Minibinder design against Arabidopsis ARR22

Target, the two-component response regulator ARR22 from Arabidopsis thaliana: MATKSTGGTEKTKSIEVKKKLINVLIVDDDPLNRRLHEMIIKTIGGISQTAKNGEEAVILHRDGEASFDLILMDKEMPERDGVSTTKKLREMKVTSMIVGVTSVADQEEERKAFMEAGLNHCLEKPLTKAKIFPLISHLFDA

Starting binder, 66 residues: EEEEEEEEESDGGEASLSELERFFKRAARALRRHMESKDSDRAAIRRVLQQISVALELEEDVLENQ

Predicted complex (target, then binder):
Amino acid sequence: MATKSTGGTEKTKSIEVKKKLINVLIVDDDPLNRRLHEMIIKTIGGISQTAKNGEEAVILHRDGEASFDLILMDKEMPERDGVSTTKKLREMKVTSMIVGVTSVADQEEERKAFMEAGLNHCLEKPLTKAKIFPLISHLFDA
Amino acid sequence: EEEEEEEEESDGGEASLSELERFFKRAARALRRHMESKDSDRAAIRRVLQQISVALELEEDVLENQ
């Protein structure tokens, strides 16, 4: 137990205080939602990028350059909906936490299909701090 | 100089008031467009009103953390 050289160290790996900024991709075709969700993420200590449709979200990952801790995935989008986008991202081996955001509260079958596409969680609109923070608080720190 | 005290309060984690103000101006324009459209789209109006309501909650959080 060597001294925990580890310890000696610095928990750097750990979060240093939780300042690990959570890096979030917001995928939503409504510009008001994109801005609102950016503000929510900033309020809880994250930073974000946006994609205005599923195709942009896929392109961001296809080049291997982007990596996100969390993806907020709107379900209904005109060119590629969130279900199809989520399935594609998982086929591409994206391992981010993906939380779906739907405007329909409850068709159990639709929510189940969205979850089966590869979501970790699914929330109903409107997205608020109270709904999202409990699901992702562990990403800030451990 | 303690790190934890960051001193500035970095804030309670709230969006800035100027960001909220810009959001409200854009939302108000969107709402006016939907209300003036010949085919008033009630679902779109309701969506914008709901977006405004969420943004007001963010503003209240800023005010309550005084």

The site centres on a helical face of the target that presents Leu32, Leu36, Met39 and Ile40. Around these hydrophobic side chains lie the target's polar Asp30, Asn33, Arg35 and Lys42, and a separate segment contributes Pro126, Thr128 and Lys129. The binder meets this surface with two helices, preceded by a long loop that begins as a glutamate-rich tail. All structures and outcomes here are computed, and none comes from measurement. Each round makes one or more replacements in the incumbent, the best design so far, and is judged against it.

1. Gly13→Ser changes the binder's loop and Gln50→Lys its second helix. Gly13 grazes target Lys42, Thr43 and Ile44, while Gln50 just reaches target Pro126. For this variant, the predicted affinity declines, and the starting design stays the incumbent. Ser13 makes backbone-to-backbone hydrogen bonds with target Lys42 and Thr43, Lys50 brushes target Val104 and Pro126, and binder Asp11 gains a salt bridge to target Lys18. Losing glycine's backbone freedom may cost more than these contacts return, or lysine may suit its surroundings poorly; the two effects cannot be separated.

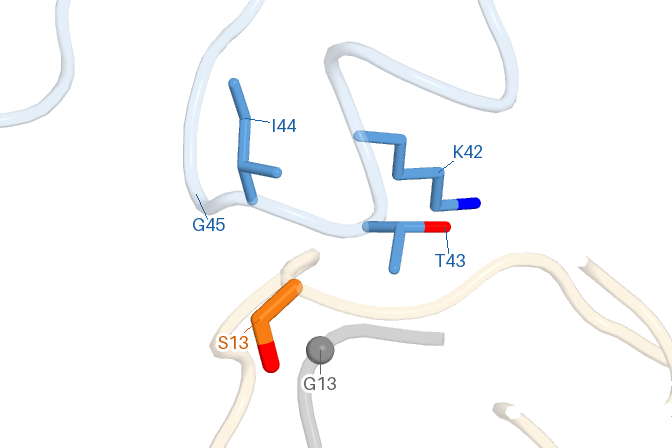
Gly13→Ser, with the old residue in gray, the new side chain in orange, and target Lys42, Thr43, Ile44 and Gly45 in blue. Only one of the repeated predictions is pictured each time, with dashes for its possible hydrogen bonds; the text counts only contacts that most of the models share.

2. Phe23→Tyr adds a hydroxyl to a ring in the binder's first helix that rests against target Leu32, Arg35, Leu36 and Met39. The predicted affinity of this variant, set against the incumbent, comes out far behind, and Phe23 stays. The binder can no longer be placed reliably, so the tyrosine's contacts are unknown. A likely explanation is that this largely hydrophobic patch offers the hydroxyl neither room nor a hydrogen-bond partner to make up for the water it sheds.

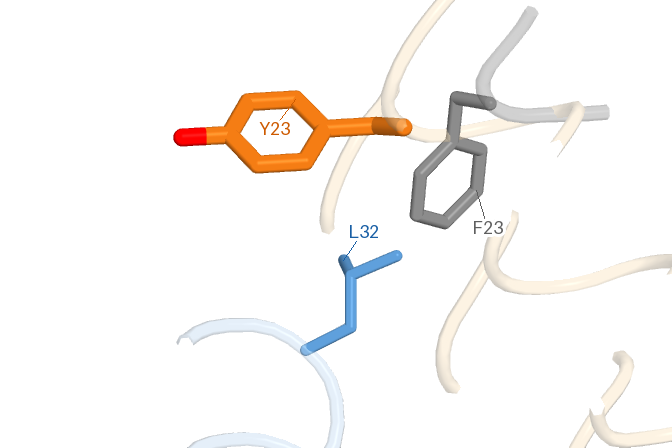
Phe23→Tyr beside target Leu32, with the old binder overlaid on the new pose.

3. Ser18→Ala alters a position in the binder's first helix that has no lasting contact with the target. With alanine in place, the binder is predicted to bind better, and this variant becomes the incumbent. Ala18 makes no lasting contact either, so the interface does not explain the gain. Alanine favors helical structure more than serine does, and it may steady the helix that carries binder Glu19, Leu20 and Phe23.

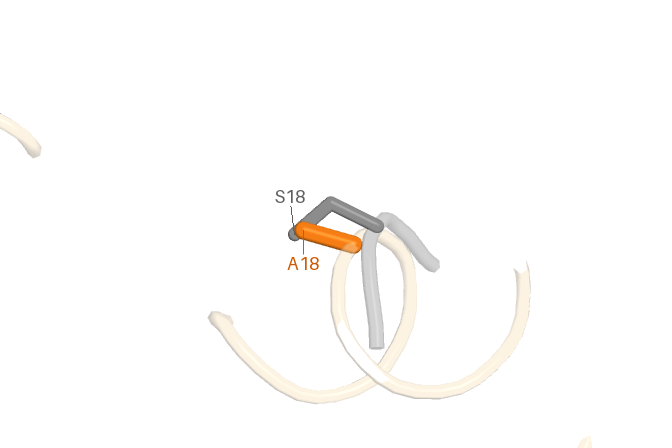
Ser18→Ala, with no target residue near enough to draw.

4. Glu3→Asp and Glu9→Asp shorten two acidic side chains in the binder's tail, neither in steady contact with the target. The expected effect is that binding gets neither stronger nor weaker, and the pair is not kept. Asp9 lies near the like-charged target Glu38. Binder Glu5 meets target Pro31 and forms a salt bridge with target Arg34, binder Glu7 meets target Arg35, and binder Arg26 leaves target Leu32. These changes may offset one another, or the tail's contacts may be too fleeting to matter.

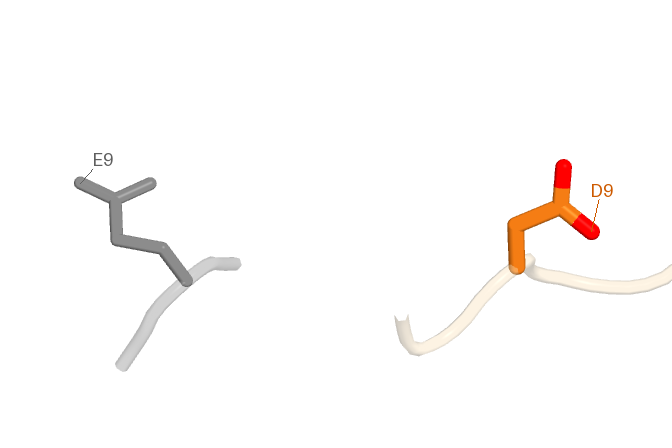
Glu9→Asp, with the old binder overlaid on the new pose and no target residue near enough to draw.

5. Arg26→Met and Leu58→Gln change one residue in each binder helix. Arg26 lies against target Leu32, close to the positive charge of target Arg35, while Leu58 covers target Met39, Ile40 and Thr43. The resulting design is predicted to be a far looser binder than the incumbent and is dropped. No dependable bound arrangement emerges. Putting a polar amide against methionine and isoleucine is a plausible cause, since it gives up hydrophobic packing, but the replacement at position 26 could contribute as well.

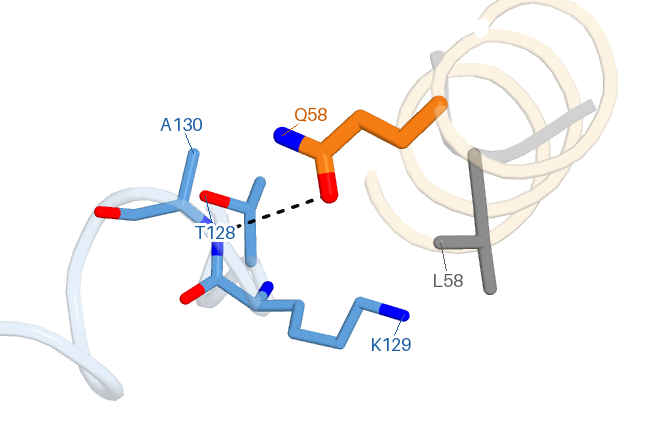
Leu58→Gln with target Thr128, Lys129 and Ala130, the old binder superimposed on the new pose.

6. Glu3→Asp is now tried alone, at a tail position with no settled partner on the target. For this variant, the computed affinity holds steady, and the incumbent is unchanged. Asp3 finds no partner either. Elsewhere, binder Asp11 forms a salt bridge with target Lys42, and binder Arg26 shifts its packing from target Leu32 to Arg35. Keeping the charge of a side chain that stays off the target probably changes little of consequence.

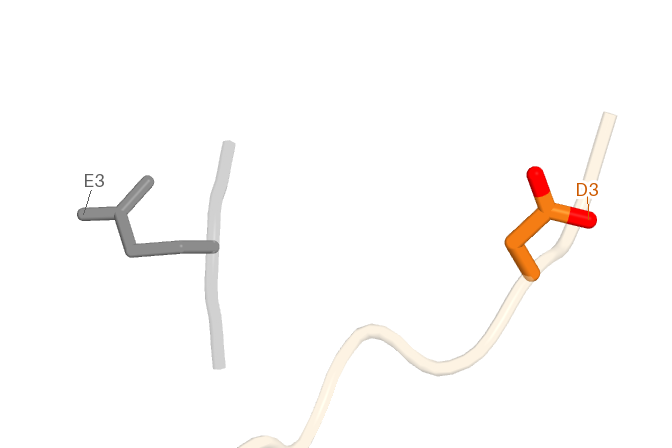
Glu3→Asp, with the old binder superimposed on the new pose and no target residue within drawing range.

7. Glu14→Val puts a branched hydrophobic side chain in the binder's loop, where the glutamate has no consistent target contact. Set against the incumbent, the variant's predicted affinity comes out behind, so Glu14 stays. Val14 rests on target Thr43, and binder Glu9 and Ser10 gain hydrogen bonds to target Lys42 and Lys13, respectively. In the first helix, however, binder Leu20 loses target Met39, and binder Arg26 and Ala27 lose target Leu32. In this background, the loop's new contacts may come at the expense of more useful helix packing.

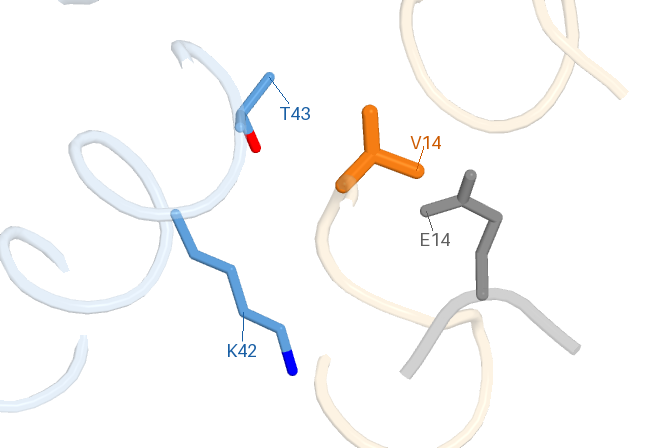
Glu14→Val with target Lys42 and Thr43, the old binder overlaid on the new pose.

8. Arg22→Tyr removes a positive charge in the binder's first helix that sits close to target Arg35. With tyrosine in place, the binder is expected to bind about the same, and the replacement is not carried forward. Tyr22 lies against target Arg35, which also gains contact with binder Phe23. Binder Arg47 forms a salt bridge with target Asp30, while binder Arg26 loses target Leu32. Exchanging repulsion for aromatic packing looks attractive, but water may already screen the two arginines, leaving little to gain.

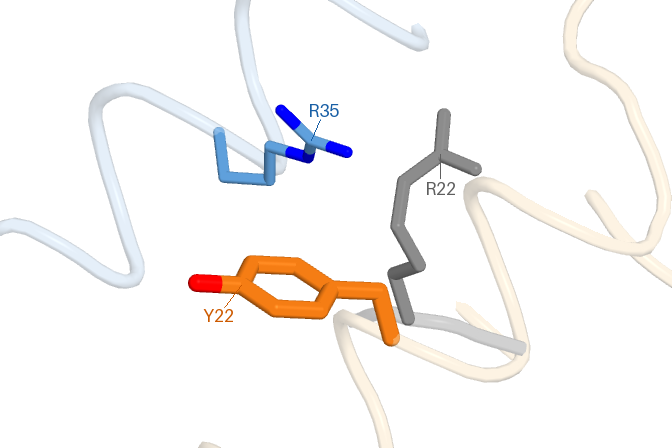
Arg22→Tyr beside target Arg35.

9. Gln51→Lys changes a residue in the binder's second helix that hydrogen-bonds to target Asp30 and Asn33 and lies against target Leu32 and Leu36. The predicted effect is that binding gets much weaker, and Gln51 stays. Lys51 keeps contact with both leucines, hydrogen-bonds to Asn33 and makes a salt bridge with Asp30, although binder Val48 loses target Leu32. The contacts alone hardly explain so large a drop. Stripping water from a charge beside leucines may cost more than the salt bridge repays, whereas glutamine's neutral amide can both donate and accept hydrogen bonds at a lower cost.

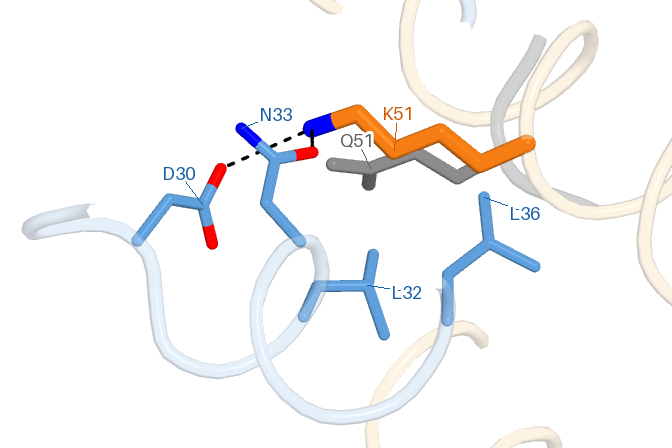
Gln51→Lys among target Asp30, Leu32, Asn33 and Leu36.

10. Arg26→Trp places a large ring in the binder's first helix, where arginine touches target Leu32 and sits near target Arg35. The result is modelled as a looser binder than the incumbent and is set aside. Trp26 leans on target Arg35, the pose shifts, and binder Arg22 is no longer near that charge. The binder's tail picks up contacts with target Val17 and Lys19. Because position 26 loses Leu32 without evident penalty in rounds 4, 6 and 8, the likelier problem is that the bulky ring disturbs how the helix sits.

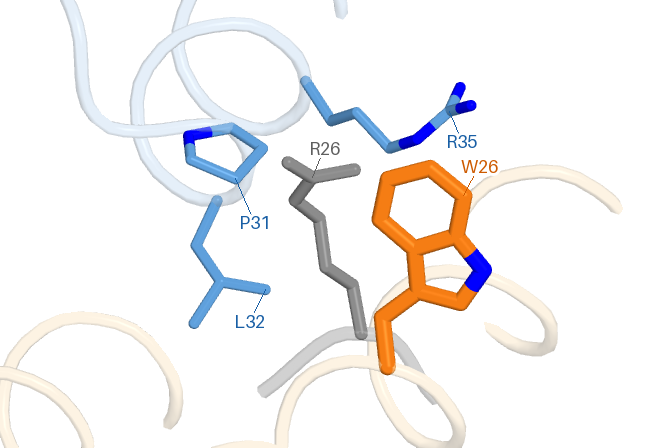
Arg26→Trp with target Pro31, Leu32 and Arg35, the old binder superimposed on the new pose.

11. Asp61→Glu lengthens an acidic side chain in the binder's second helix that forms a salt bridge with target Lys129. For this variant, the predicted affinity improves, and it becomes the incumbent, carrying Ala18 and Glu61. The glutamate pairs with the same lysine, so the gain involves no new partner. Its extra methylene probably lets the carboxylate reach Lys129 with better geometry, and glutamate's greater preference for helices may also help.

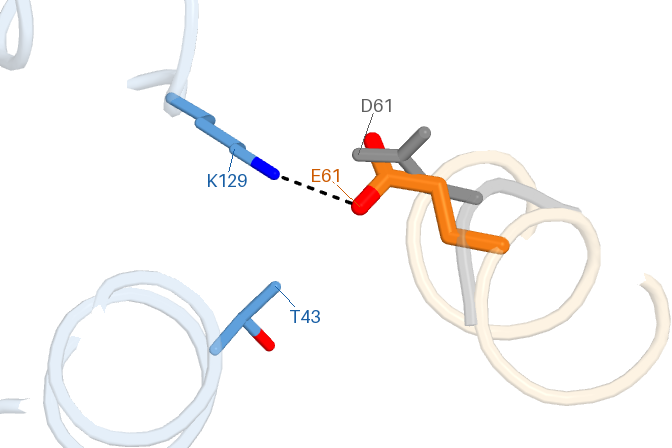
Asp61→Glu with target Thr43 and Lys129.

12. Glu3→Asp is combined with Ala15→Val, in the binder's loop just before the first helix. Glu3 has no steady target contact, while Ala15 touches target Met39. The computed affinity of this variant comes out ahead of the incumbent's, and both replacements are carried forward. Asp3 remains free of the target, whereas Val15 keeps Met39 and extends to target Lys42 and Thr43. Since Glu3→Asp alone makes no clear difference in round 6, valine is the likely source of the gain. Its branched side chain probably fills space at the edge of the hydrophobic patch that alanine leaves open.

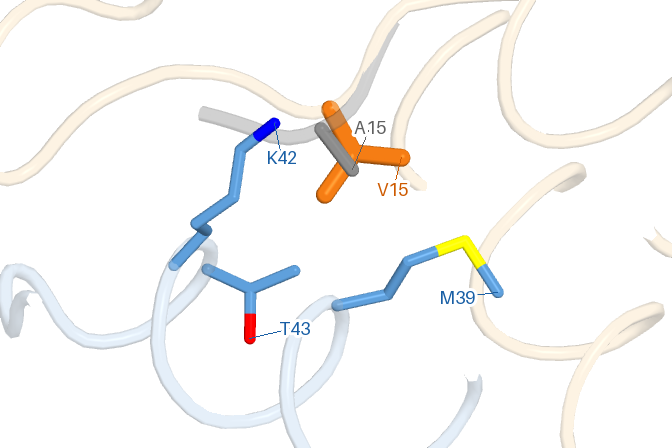
Ala15→Val with target Met39, Lys42 and Thr43.

13. Glu9→Asp and Glu14→Val both fall in the binder's long loop. Glu9 has no stable partner, and Glu14 now skims target Lys42. With both in place, the binder is predicted to bind about the same, and neither is kept. Asp9 grazes target Leu21, and Val14 only skims Lys42. Binder Glu8 also meets that lysine, while binder Ser10 and Asp11 engage target Lys18 through a backbone hydrogen bond and a salt bridge. The loss of helix contacts in round 7 does not recur, so the effect of Val14 may depend on neighboring binder residues, which now include Val15.

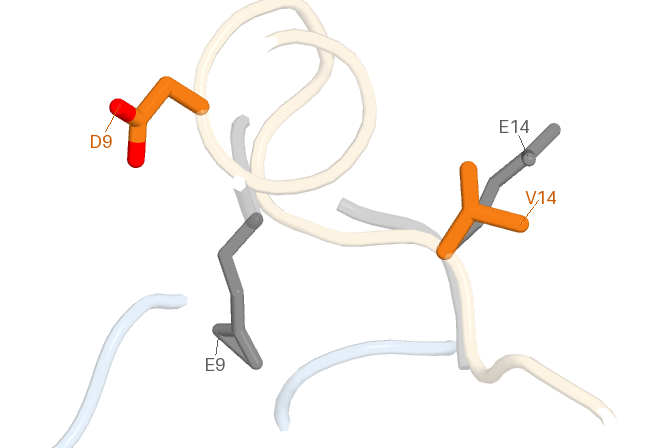
Glu9→Asp and Glu14→Val, with the old binder overlaid on the new pose and no target residue close enough to show.

14. Ala27→Leu enlarges a side chain in the binder's first helix that touches target Leu32. The expected effect is that binding gets neither stronger nor weaker, so Ala27 stays. Leu27 contacts the same target leucine, but binder Val48 loses its contact there. In the tail, binder Glu2 meets target Pro31, and binder Glu6 lies against target Arg35 near the like-charged target Glu38. The larger side chain seems to redistribute the packing around Leu32 without adding to it.

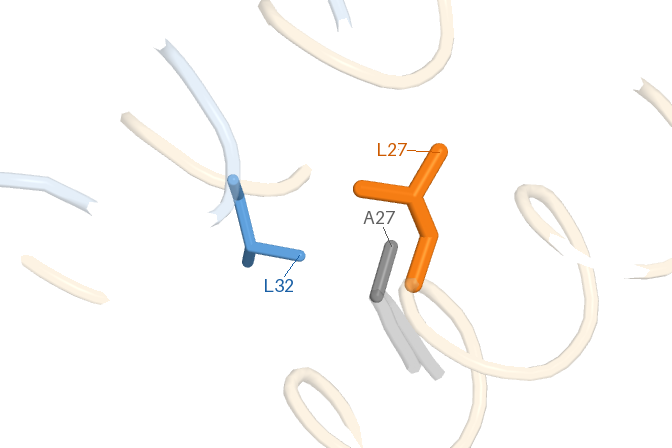
Ala27→Leu beside target Leu32.

15. Glu7→Phe puts an aromatic ring in the binder's tail, in place of a glutamate with no persistent target contact. The resulting design is predicted to bind about as tightly as the incumbent, which is retained. Phe7 settles against target Glu16 and Lys18, the pose shifts, and binder Glu1 makes backbone hydrogen bonds with target Ser5 and Gly7. These partners lie outside the main site, toward the target's N-terminus, and the cost of ordering flexible segments may cancel what the contacts provide.

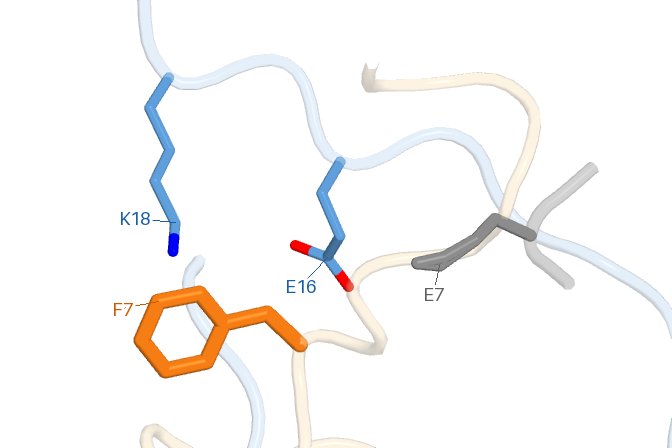
Glu7→Phe with target Glu16 and Lys18, the old binder superimposed on the new pose.

16. Asp11→Pro and Glu14→Val remove two negative charges from the binder's loop. Asp11 lightly contacts target Leu21 and Ile47, and Glu14 brushes target Lys42. For this variant, the modelled affinity holds steady, and the incumbent stands. Pro11 has no lasting target contact, and Val14 stays at the fringe of Lys42. Binder Glu1 now meets target Asp29 and Lys52, and binder Glu2 gains a backbone hydrogen bond to that lysine. The tail again finds different partners without a predicted benefit, which suggests that it has no strongly preferred place on the target.

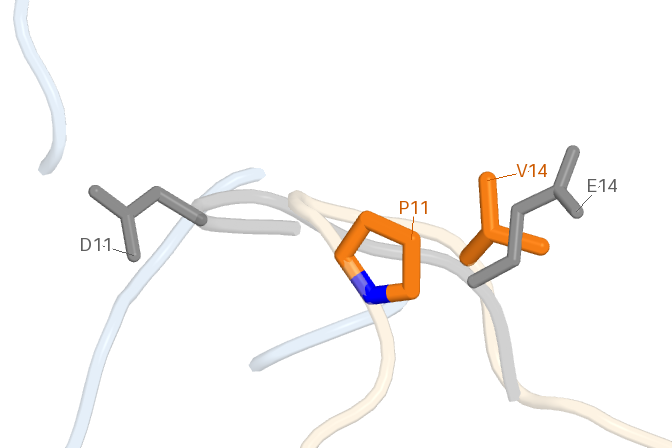
Asp11→Pro and Glu14→Val, with the old binder overlaid on the new pose and no target residue near enough to draw.

The best design overall is the incumbent from round 12, carrying Glu3→Asp, Ala15→Val, Ser18→Ala and Asp61→Glu. It is predicted to bind far better than the starting design, and its interface is modelled with confidence.

Final binder: EEDEEEEEESDGGEVSLAELERFFKRAARALRRHMESKDSDRAAIRRVLQQISVALELEEEVLENQ

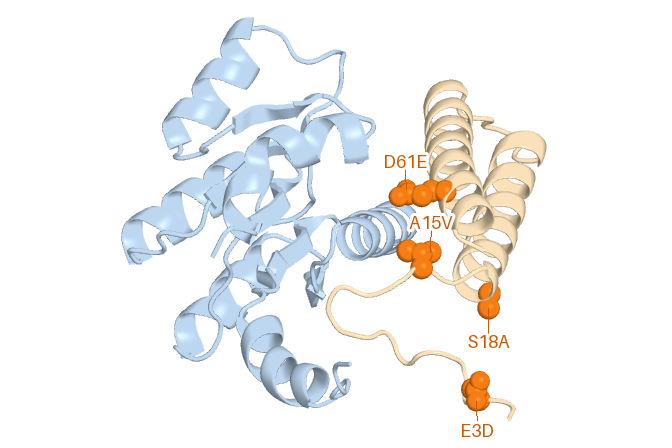
The whole final complex, with the target in pale blue, the binder in pale orange and the side chains that differ from the start as orange spheres.

Against this target, the predictions favor a binder that covers the hydrophobic helical face with closely fitting nonpolar side chains. Binder Phe23 sits at the centre, against target Leu32, Arg35, Leu36 and Met39. Around it, binder Ala27 and Val48 meet target Leu32, binder Leu20 meets target Met39, binder Leu58 covers target Met39 and Ile40, and binder Val54 spans target Leu36, Pro126 and Thr128. The case for positions 20, 48 and 54 rests on modelled contacts alone. At binder position 15, valine appears preferable to alanine, extending the packing to target Lys42 and Thr43.

Among the polar contacts, the predictions favor neutral glutamine at binder position 51, facing target Asp30 and Asn33, and glutamate at 61, facing target Lys129. Binder Glu19, never varied, pairs with target Lys42. Away from direct contact, alanine is favored over serine at binder position 18, plausibly because it supports the helix.

The predictions weigh most heavily against tyrosine at binder position 23, lysine at 51, and the combination of methionine at 26 with glutamine at 58. They also disfavor tryptophan at 26 and the pairing of serine at 13 with lysine at 50. Variants with valine at 14 are even at best, and tyrosine at 22 or leucine at 27 brings no clear benefit. New contacts made by the binder's acidic tail are a poor guide, since they change from variant to variant without improving predicted binding.